Q: The target is a RING-type E3 ubiquitin transferase from Brassica.

Target sequence: MYRFFFQVPDYLCCNITLEIFRDPVISPSGVTCERAAILEHINKVGKFDPITREKLDPSKLVPNLAIKEAVAAYLERHVWAYKVGS

Starting binder: QKKLLTRARAKRALRRVLKAASPEDASDFIYYTHKVLKNPEAFRKFLKLAAAGDVDGLRALIKEVAPEVDLKHAREIHEKMVRFVKEELAQ

Computed backbone of the complex, before any changes:
Amino acid sequence: MYRFFFQVPDYLCCNITLEIFRDPVISPSGVTCERAAILEHINKVGKFDPITREKLDPSKLVPNLAIKEAVAAYLERHVWAYKVGS
Amino acid sequence: QKKLLTRARAKRALRRVLKAASPEDASDFIYYTHKVLKNPEAFRKFLKLAAAGDVDGLRALIKEVAPEVDLKHAREIHEKMVRFVKEELAQ
Repeated sequence: MYRFFFQVPDYLCCNITLEIFRDPVISPSGVTCERAAILEHINKVGKFDPITREKLDPSKLVPNLAIKEAVAAYLERHVWAYKVGS
Repeated sequence: QKKLLTRARAKRALRRVLKAASPEDASDFIYYTHKVLKNPEAFRKFLKLAAAGDVDGLRALIKEVAPEVDLKHAREIHEKMVRFVKEELAQ
């Protein structure tokens, strides 16, 4: 878990966890989620995207490399804000 | 000294509620949270109600923003929300 001293841009944060992405995956509907969070949701709740409520096939999730690179660049510029949780 | 309920503090409180919610409520609460965070007027109302500890107002906000959501444990969820917000404001 990370604690940031300033607001992280929303597009770098998962809508399920409300935290900065570590392993972003994108569905065919175009929604990006944290891999562990969406897989946990599918396992415990059902095979649908909790944001859009559309049917979601986990085999169709692929890495969102653009967001992953954007997060890496953001963290590089803000290295002192990158802390492992307490 | 009274601290402000910032977006970051509100998001931390929301995340704690999500982690404490039952699986059947968690999905609906994620959906509601998304609708609130994406709507500036809804978020402003959320901040005001949460900072004031207004559990009934927070429950009414769900019906306004996401009327299709029916949380099975709505009162408990919002009581936890208010508690976690209070903890954020004390830091």

A: Every structure and binding outcome discussed here is a computational prediction, not a measurement.

Q: The first mutant changes the binder's first helix: R to Q at position 7 and R to I at position 12. R7 touches target Q7 and forms a salt bridge with D10, while R12 sits near the like-charged target R3. What happens?

A: These swaps are expected to reduce affinity. I12 meets target F6, but position 7 loses its contacts and the binder shifts. The lost salt bridge may outweigh any relief from repulsion.

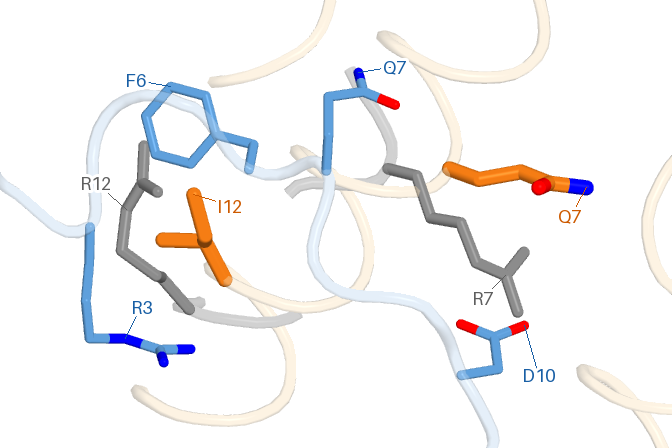
Positions 7 and 12 near target R3, Q7 and D10, with old side chains gray, new ones orange and target residues blue. In every panel, a dashed line is a polar contact in that particular model; the text goes by what most predictions agree on, which may be fewer bonds.

Q: Next come L to K at position 14, R to Q at 15 and S to F at 27. L14 grazes target L18, R15 pairs with target E19, and S27 rests against target F48.

A: Predicted affinity drops sharply, and the binder has no reliable placement. Removing another charge pair could contribute, but the swaps cannot be separated.

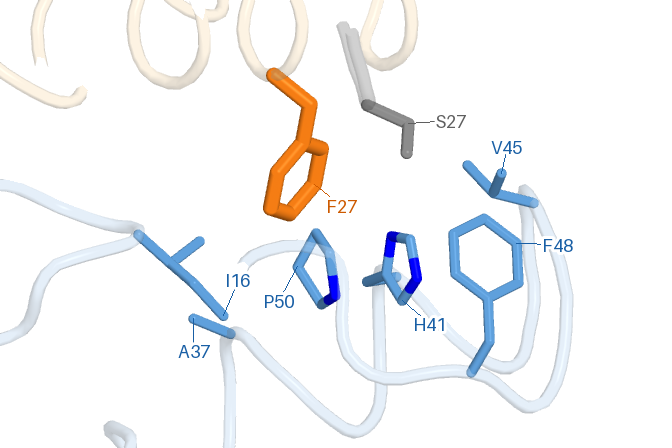
S to F at 27, overlaid on the earlier pose beside target V45 and F48.

Q: What about A to M at position 8, L to Y at 18 and S to R at 27? A8 has no lasting contact, binder L18 brushes target I16, and S27 meets target F48.

A: This mutant is expected to enhance affinity and becomes the best design so far. Y18 lies against target I16 and H41 and hydrogen bonds to H41, R27 reaches target V45, and M8 grazes target F4. The longer side chains plausibly fill unused space, with tyrosine adding a polar anchor.

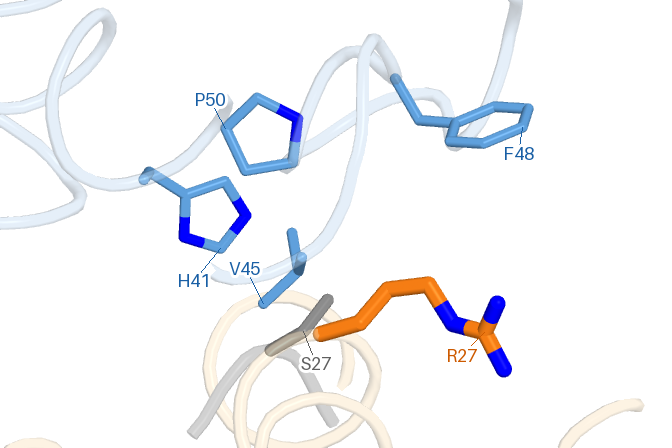
S to R at 27 near target H41, V45 and F48.

Q: Building on that, take K to D at position 19 and A to Q at 26. K19 skims target K44, and A26 sits against it.

A: Lower affinity is predicted. D19 finds no steady partner despite the nearby lysine, Q26 makes only glancing contacts, and binder A21 loses its backbone hydrogen bond to target K44. Alanine may allow a closer approach.

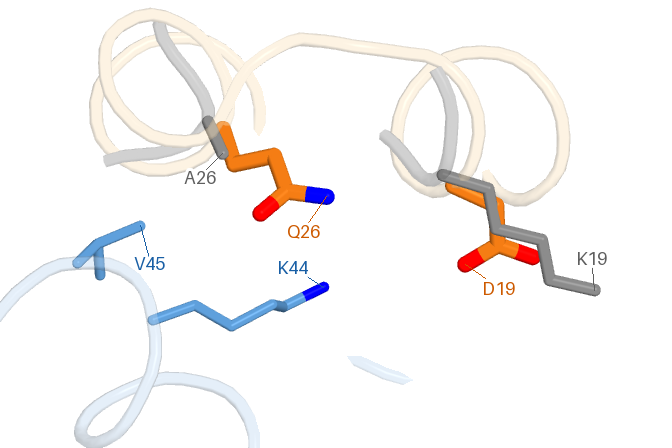
A to Q at 26 and K to D at 19 beside target K44 and V45.

Q: And A to M at position 26 with Y to W at 31? In the second helix, A26 contacts target K44, and Y31 contacts target I51 and R53.

A: A large loss of affinity is expected, with the binding position left uncertain. Both side chains grow, so crowding is plausible.

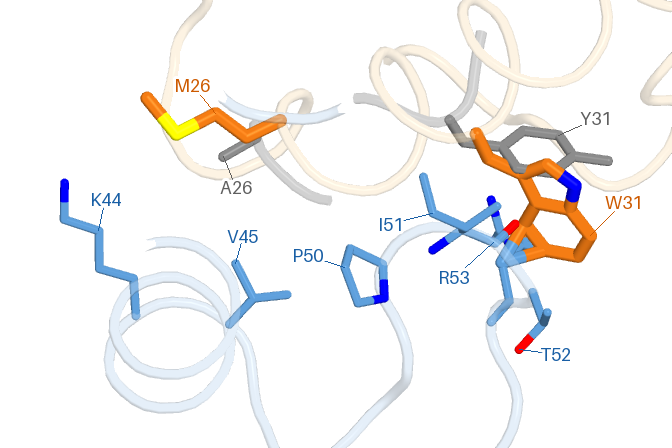
Y to W at 31 and A to M at 26 near target K44, I51 and R53.

Q: Consider Y to Q at position 18 and R to I at 27. Y18 touches target I16 and hydrogen bonds to H41, while R27 leans on target V45.

A: The pair is expected to reduce affinity greatly, and no dependable arrangement emerges. Glutamine lacks the ring's broad surface and isoleucine lacks arginine's reach, and either could matter.

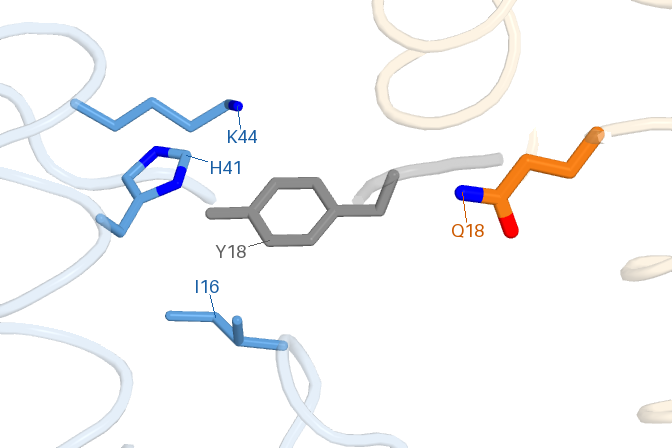
Y to Q at 18, overlaid on the earlier pose near target I16, H41 and K44.

Q: How about P to D at position 23 and R to L at 27? P23 lightly contacts target K44 and V45, and R27 also meets V45.

A: Predicted affinity again falls steeply, without a trustworthy pose. A purely hydrophobic residue may not substitute for R27, although losing proline's rigidity could also count.

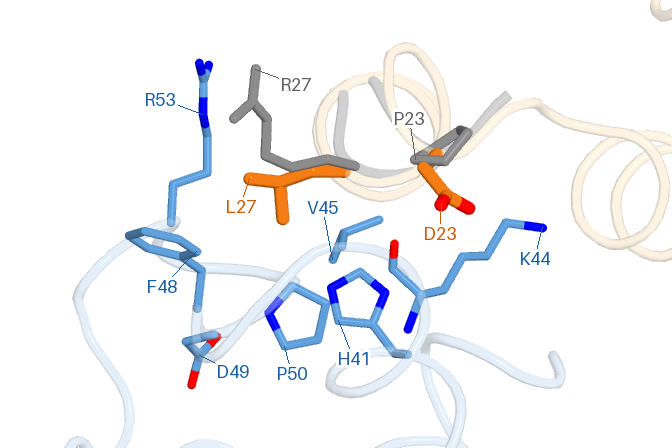
R to L at 27 and P to D at 23 near target K44, V45 and F48.

Q: Another mutant has P to F at position 23, A to E at 26 and D to E at 28. P23 and A26 border target K44, and D28 forms a salt bridge with target R53.

A: Much weaker binding is expected, and the placement is unresolved. All three residues get larger, which might hold the helix away from the target.

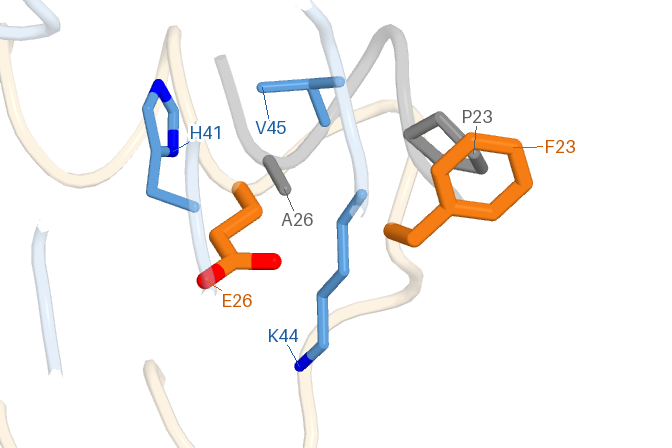
A to E at 26 and P to F at 23 beside target H41, K44 and V45.

Q: What of Y to F at position 31 and E to D at 68? Y31 lies against target I51 and R53, and E68, in a binder loop, grazes R53.

A: They are expected to reduce affinity. F31 keeps the same partners and D68 gains a salt bridge with target R53, so the contacts do not readily explain the loss.

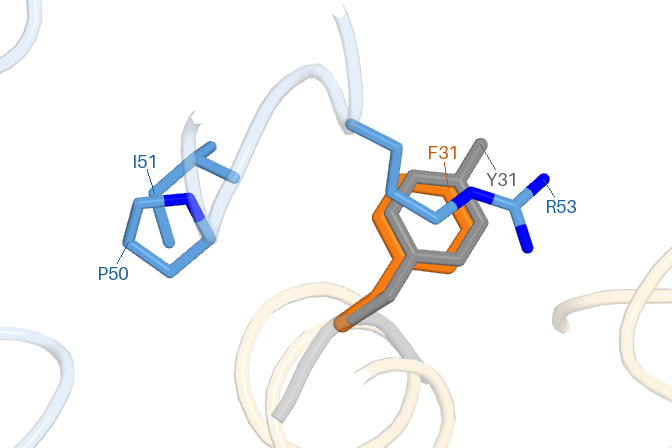
Y to F at 31 beside target P50, I51 and R53.

Q: Now take Y to S at position 18, H to S at 34 and L to R at 37. Y18 engages target I16 and H41, H34 touches target I51 and hydrogen bonds to N15, and L37 meets target L18.

A: Affinity is predicted to suffer badly. S18 loses contact, S34 hardly reaches target I51, and R37 hydrogen bonds to target N15. That bond probably cannot repay the lost ring and hydrophobic contacts.

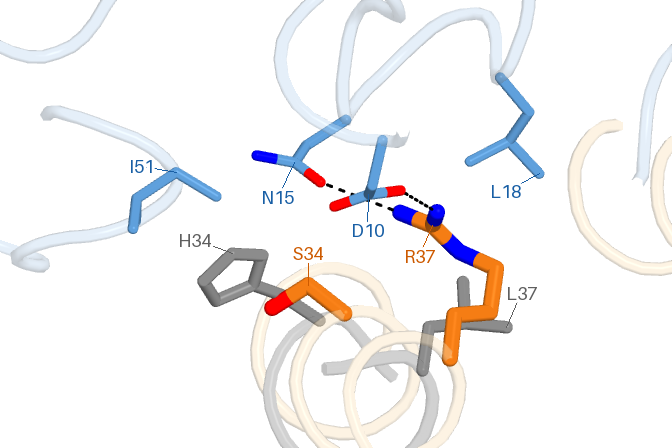
L to R at 37 and H to S at 34 near target N15, L18 and I51.

Q: What follows from I to A at position 62, in the fourth helix, and D to E at 70, in a loop? Neither original residue steadily touches the target.

A: The swaps are expected to enhance affinity, making this the best design so far. Neither new residue contacts the target steadily either, but binder R27 gains backbone hydrogen bonds with target R53. Any effect is presumably indirect.

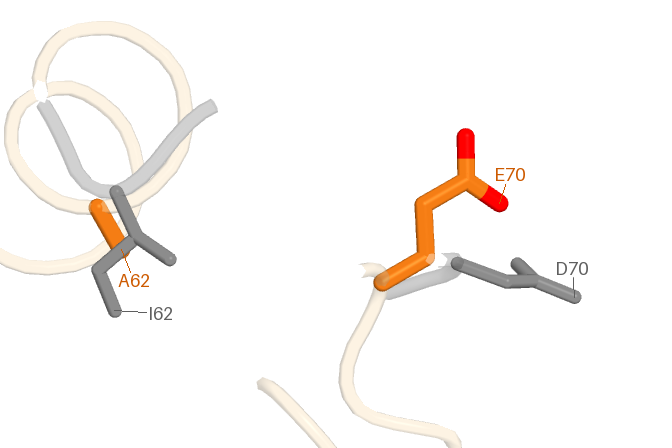
I to A at 62 and D to E at 70, with no target residue close enough to draw.

Q: From there, try R to P at position 7 and Y to F at 18. R7 pairs with target D10, and Y18 hydrogen bonds to target H41.

A: A steep decline in affinity is predicted. P7 makes no lasting contact and may distort its helix. F18 touches target E40, H41 and K44 and gains a backbone bond to K44, but has no hydroxyl for H41.

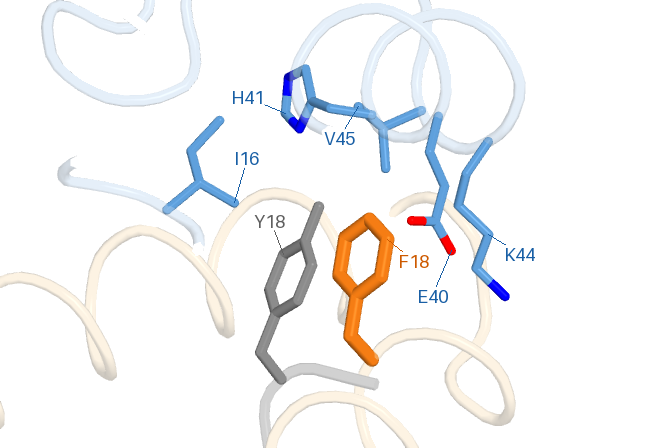
Y to F at 18 among target I16, E40, H41 and K44.

Q: And R to M at position 27 with D to K at 28? R27 touches target V45 and F48 and hydrogen bonds with R53, which also forms a salt bridge with D28.

A: This is expected to reduce affinity substantially. M27 keeps the hydrophobic contacts, but both links to target R53 disappear. Lysine's positive charge is probably unwelcome near that arginine.

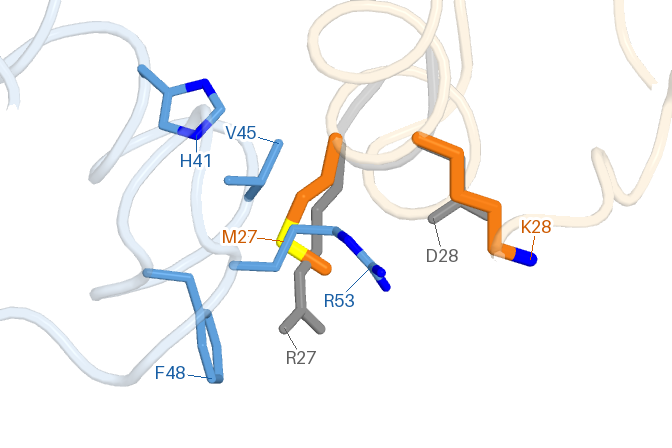
R to M at 27 and D to K at 28 near target V45, F48 and R53.

Q: Next are R to M at position 15, A to M at 21 and V to F at 69. R15 pairs with target E19, A21's backbone bonds to target K44, and V69 touches target R53.

A: Far lower affinity is predicted. M21 keeps the backbone bond and M15 touches target T17, but the salt bridge goes and F69 has no steady contact. Methionine's inability to pair with glutamate may be part of the cost.

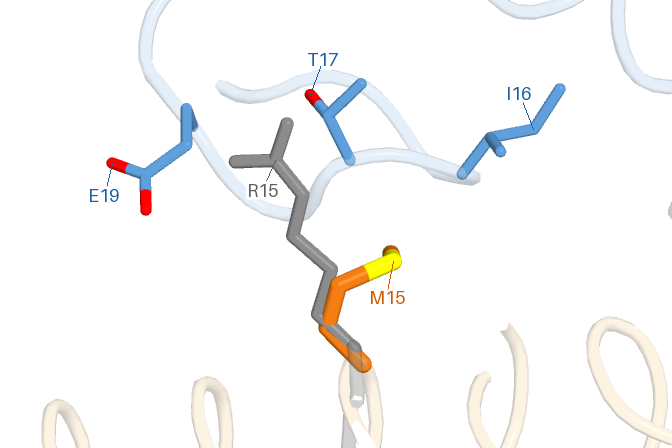
R to M at 15 beside target I16, T17 and E19.

Q: What about R to A at position 7 and K to R at 11? R7 contacts target Q7 and D10, while K11 touches target L18 and hydrogen bonds to its backbone.

A: Expected affinity falls markedly. A7 loses contact, and R11 takes up the bridge to target D10 but drops the backbone bond. Supplying the charge from another position is apparently not enough.

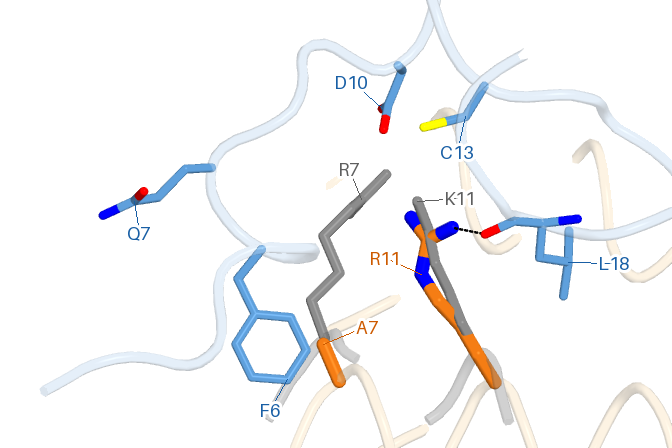
K to R at 11 and R to A at 7 near target Q7, D10 and L18.

Q: Consider D to N at position 28 and T to R at 33. D28 forms a salt bridge with target R53, and T33 rests against target L18.

A: Together they are expected to enhance affinity, giving a new best design so far. N28 hydrogen bonds to target R53. R33 still touches target L18 and adds hydrogen bonds to the backbone of N15 and I16. Arginine's length and hydrogen-bond donors seem suited to this loop, though neither swap is tested alone.

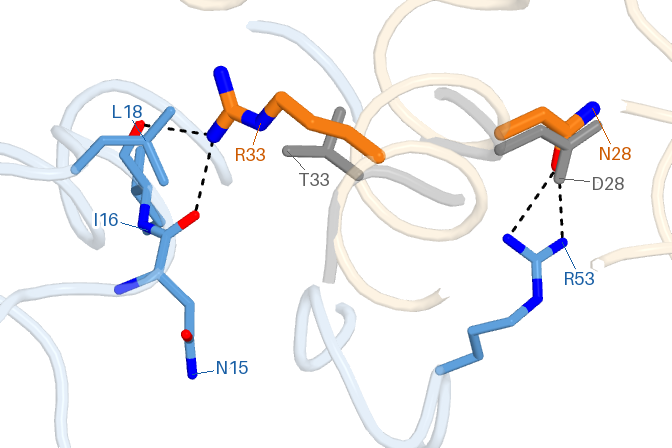
T to R at 33 and D to N at 28 with target N15, I16, L18 and R53.

Q: On that design, what about P to F at position 23 and R to M at 33? P23 meets target K44, and R33 contacts target L18 and the N15 and I16 backbone.

A: The mutant is expected to reduce affinity severely. F23 only skims target K44 and V45, while M33 keeps the L18 contact without the hydrogen bonds. Hydrophobic contact alone seems insufficient, although the bulkier F23 may share the blame.

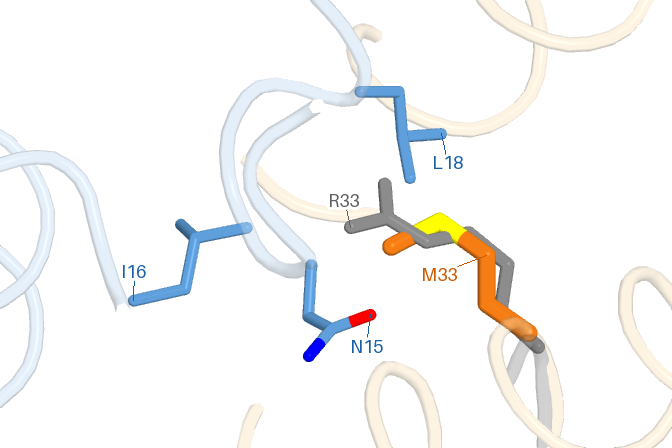
R to M at 33 beside target N15, I16 and L18.

Q: Which design is best overall?

A: The one carrying M8, Y18, R27, N28, R33, A62 and E70. Its modelled interface is confident, and its predicted affinity is far above the starting binder's.

Final sequence: QKKLLTRMRAKRALRRVYKAASPEDARNFIYYRHKVLKNPEAFRKFLKLAAAGDVDGLRALAKEVAPEVELKHAREIHEKMVRFVKEELAQ

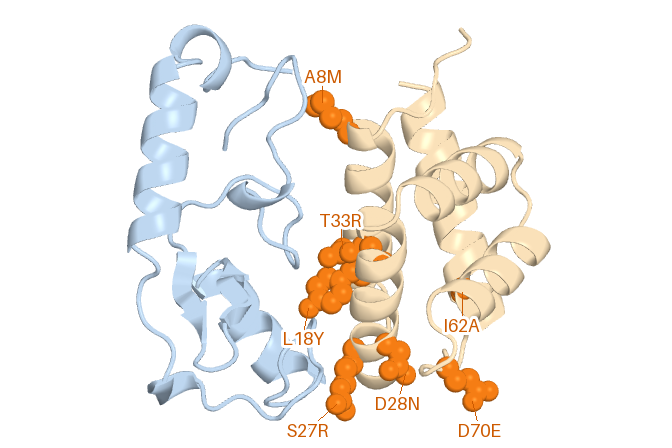
The final complex, with the target pale blue, the binder pale orange and side chains differing from the start as orange spheres.

Q: What does this target want from a binder?

A: The predictions favor positive side chains along the first helix: R7 for target D10, R15 for target E19, and K11 for the target L18 backbone. Tyrosine at 18 offers target H41 both a ring and a hydroxyl.

On the second helix, they favor arginines at 27 and 33, which combine hydrophobic contact with hydrogen bonds to target loops. N28 and Y31 meet target R53, while I30, H34 and L37 cover target I16, P50, I51 and L18.

They disfavor bulk at 23 and 26 beside target K44, positive charge at 28, and purely hydrophobic replacements for the hydrogen-bonding residues. Because the swaps come in groups, each single-position preference remains an inference.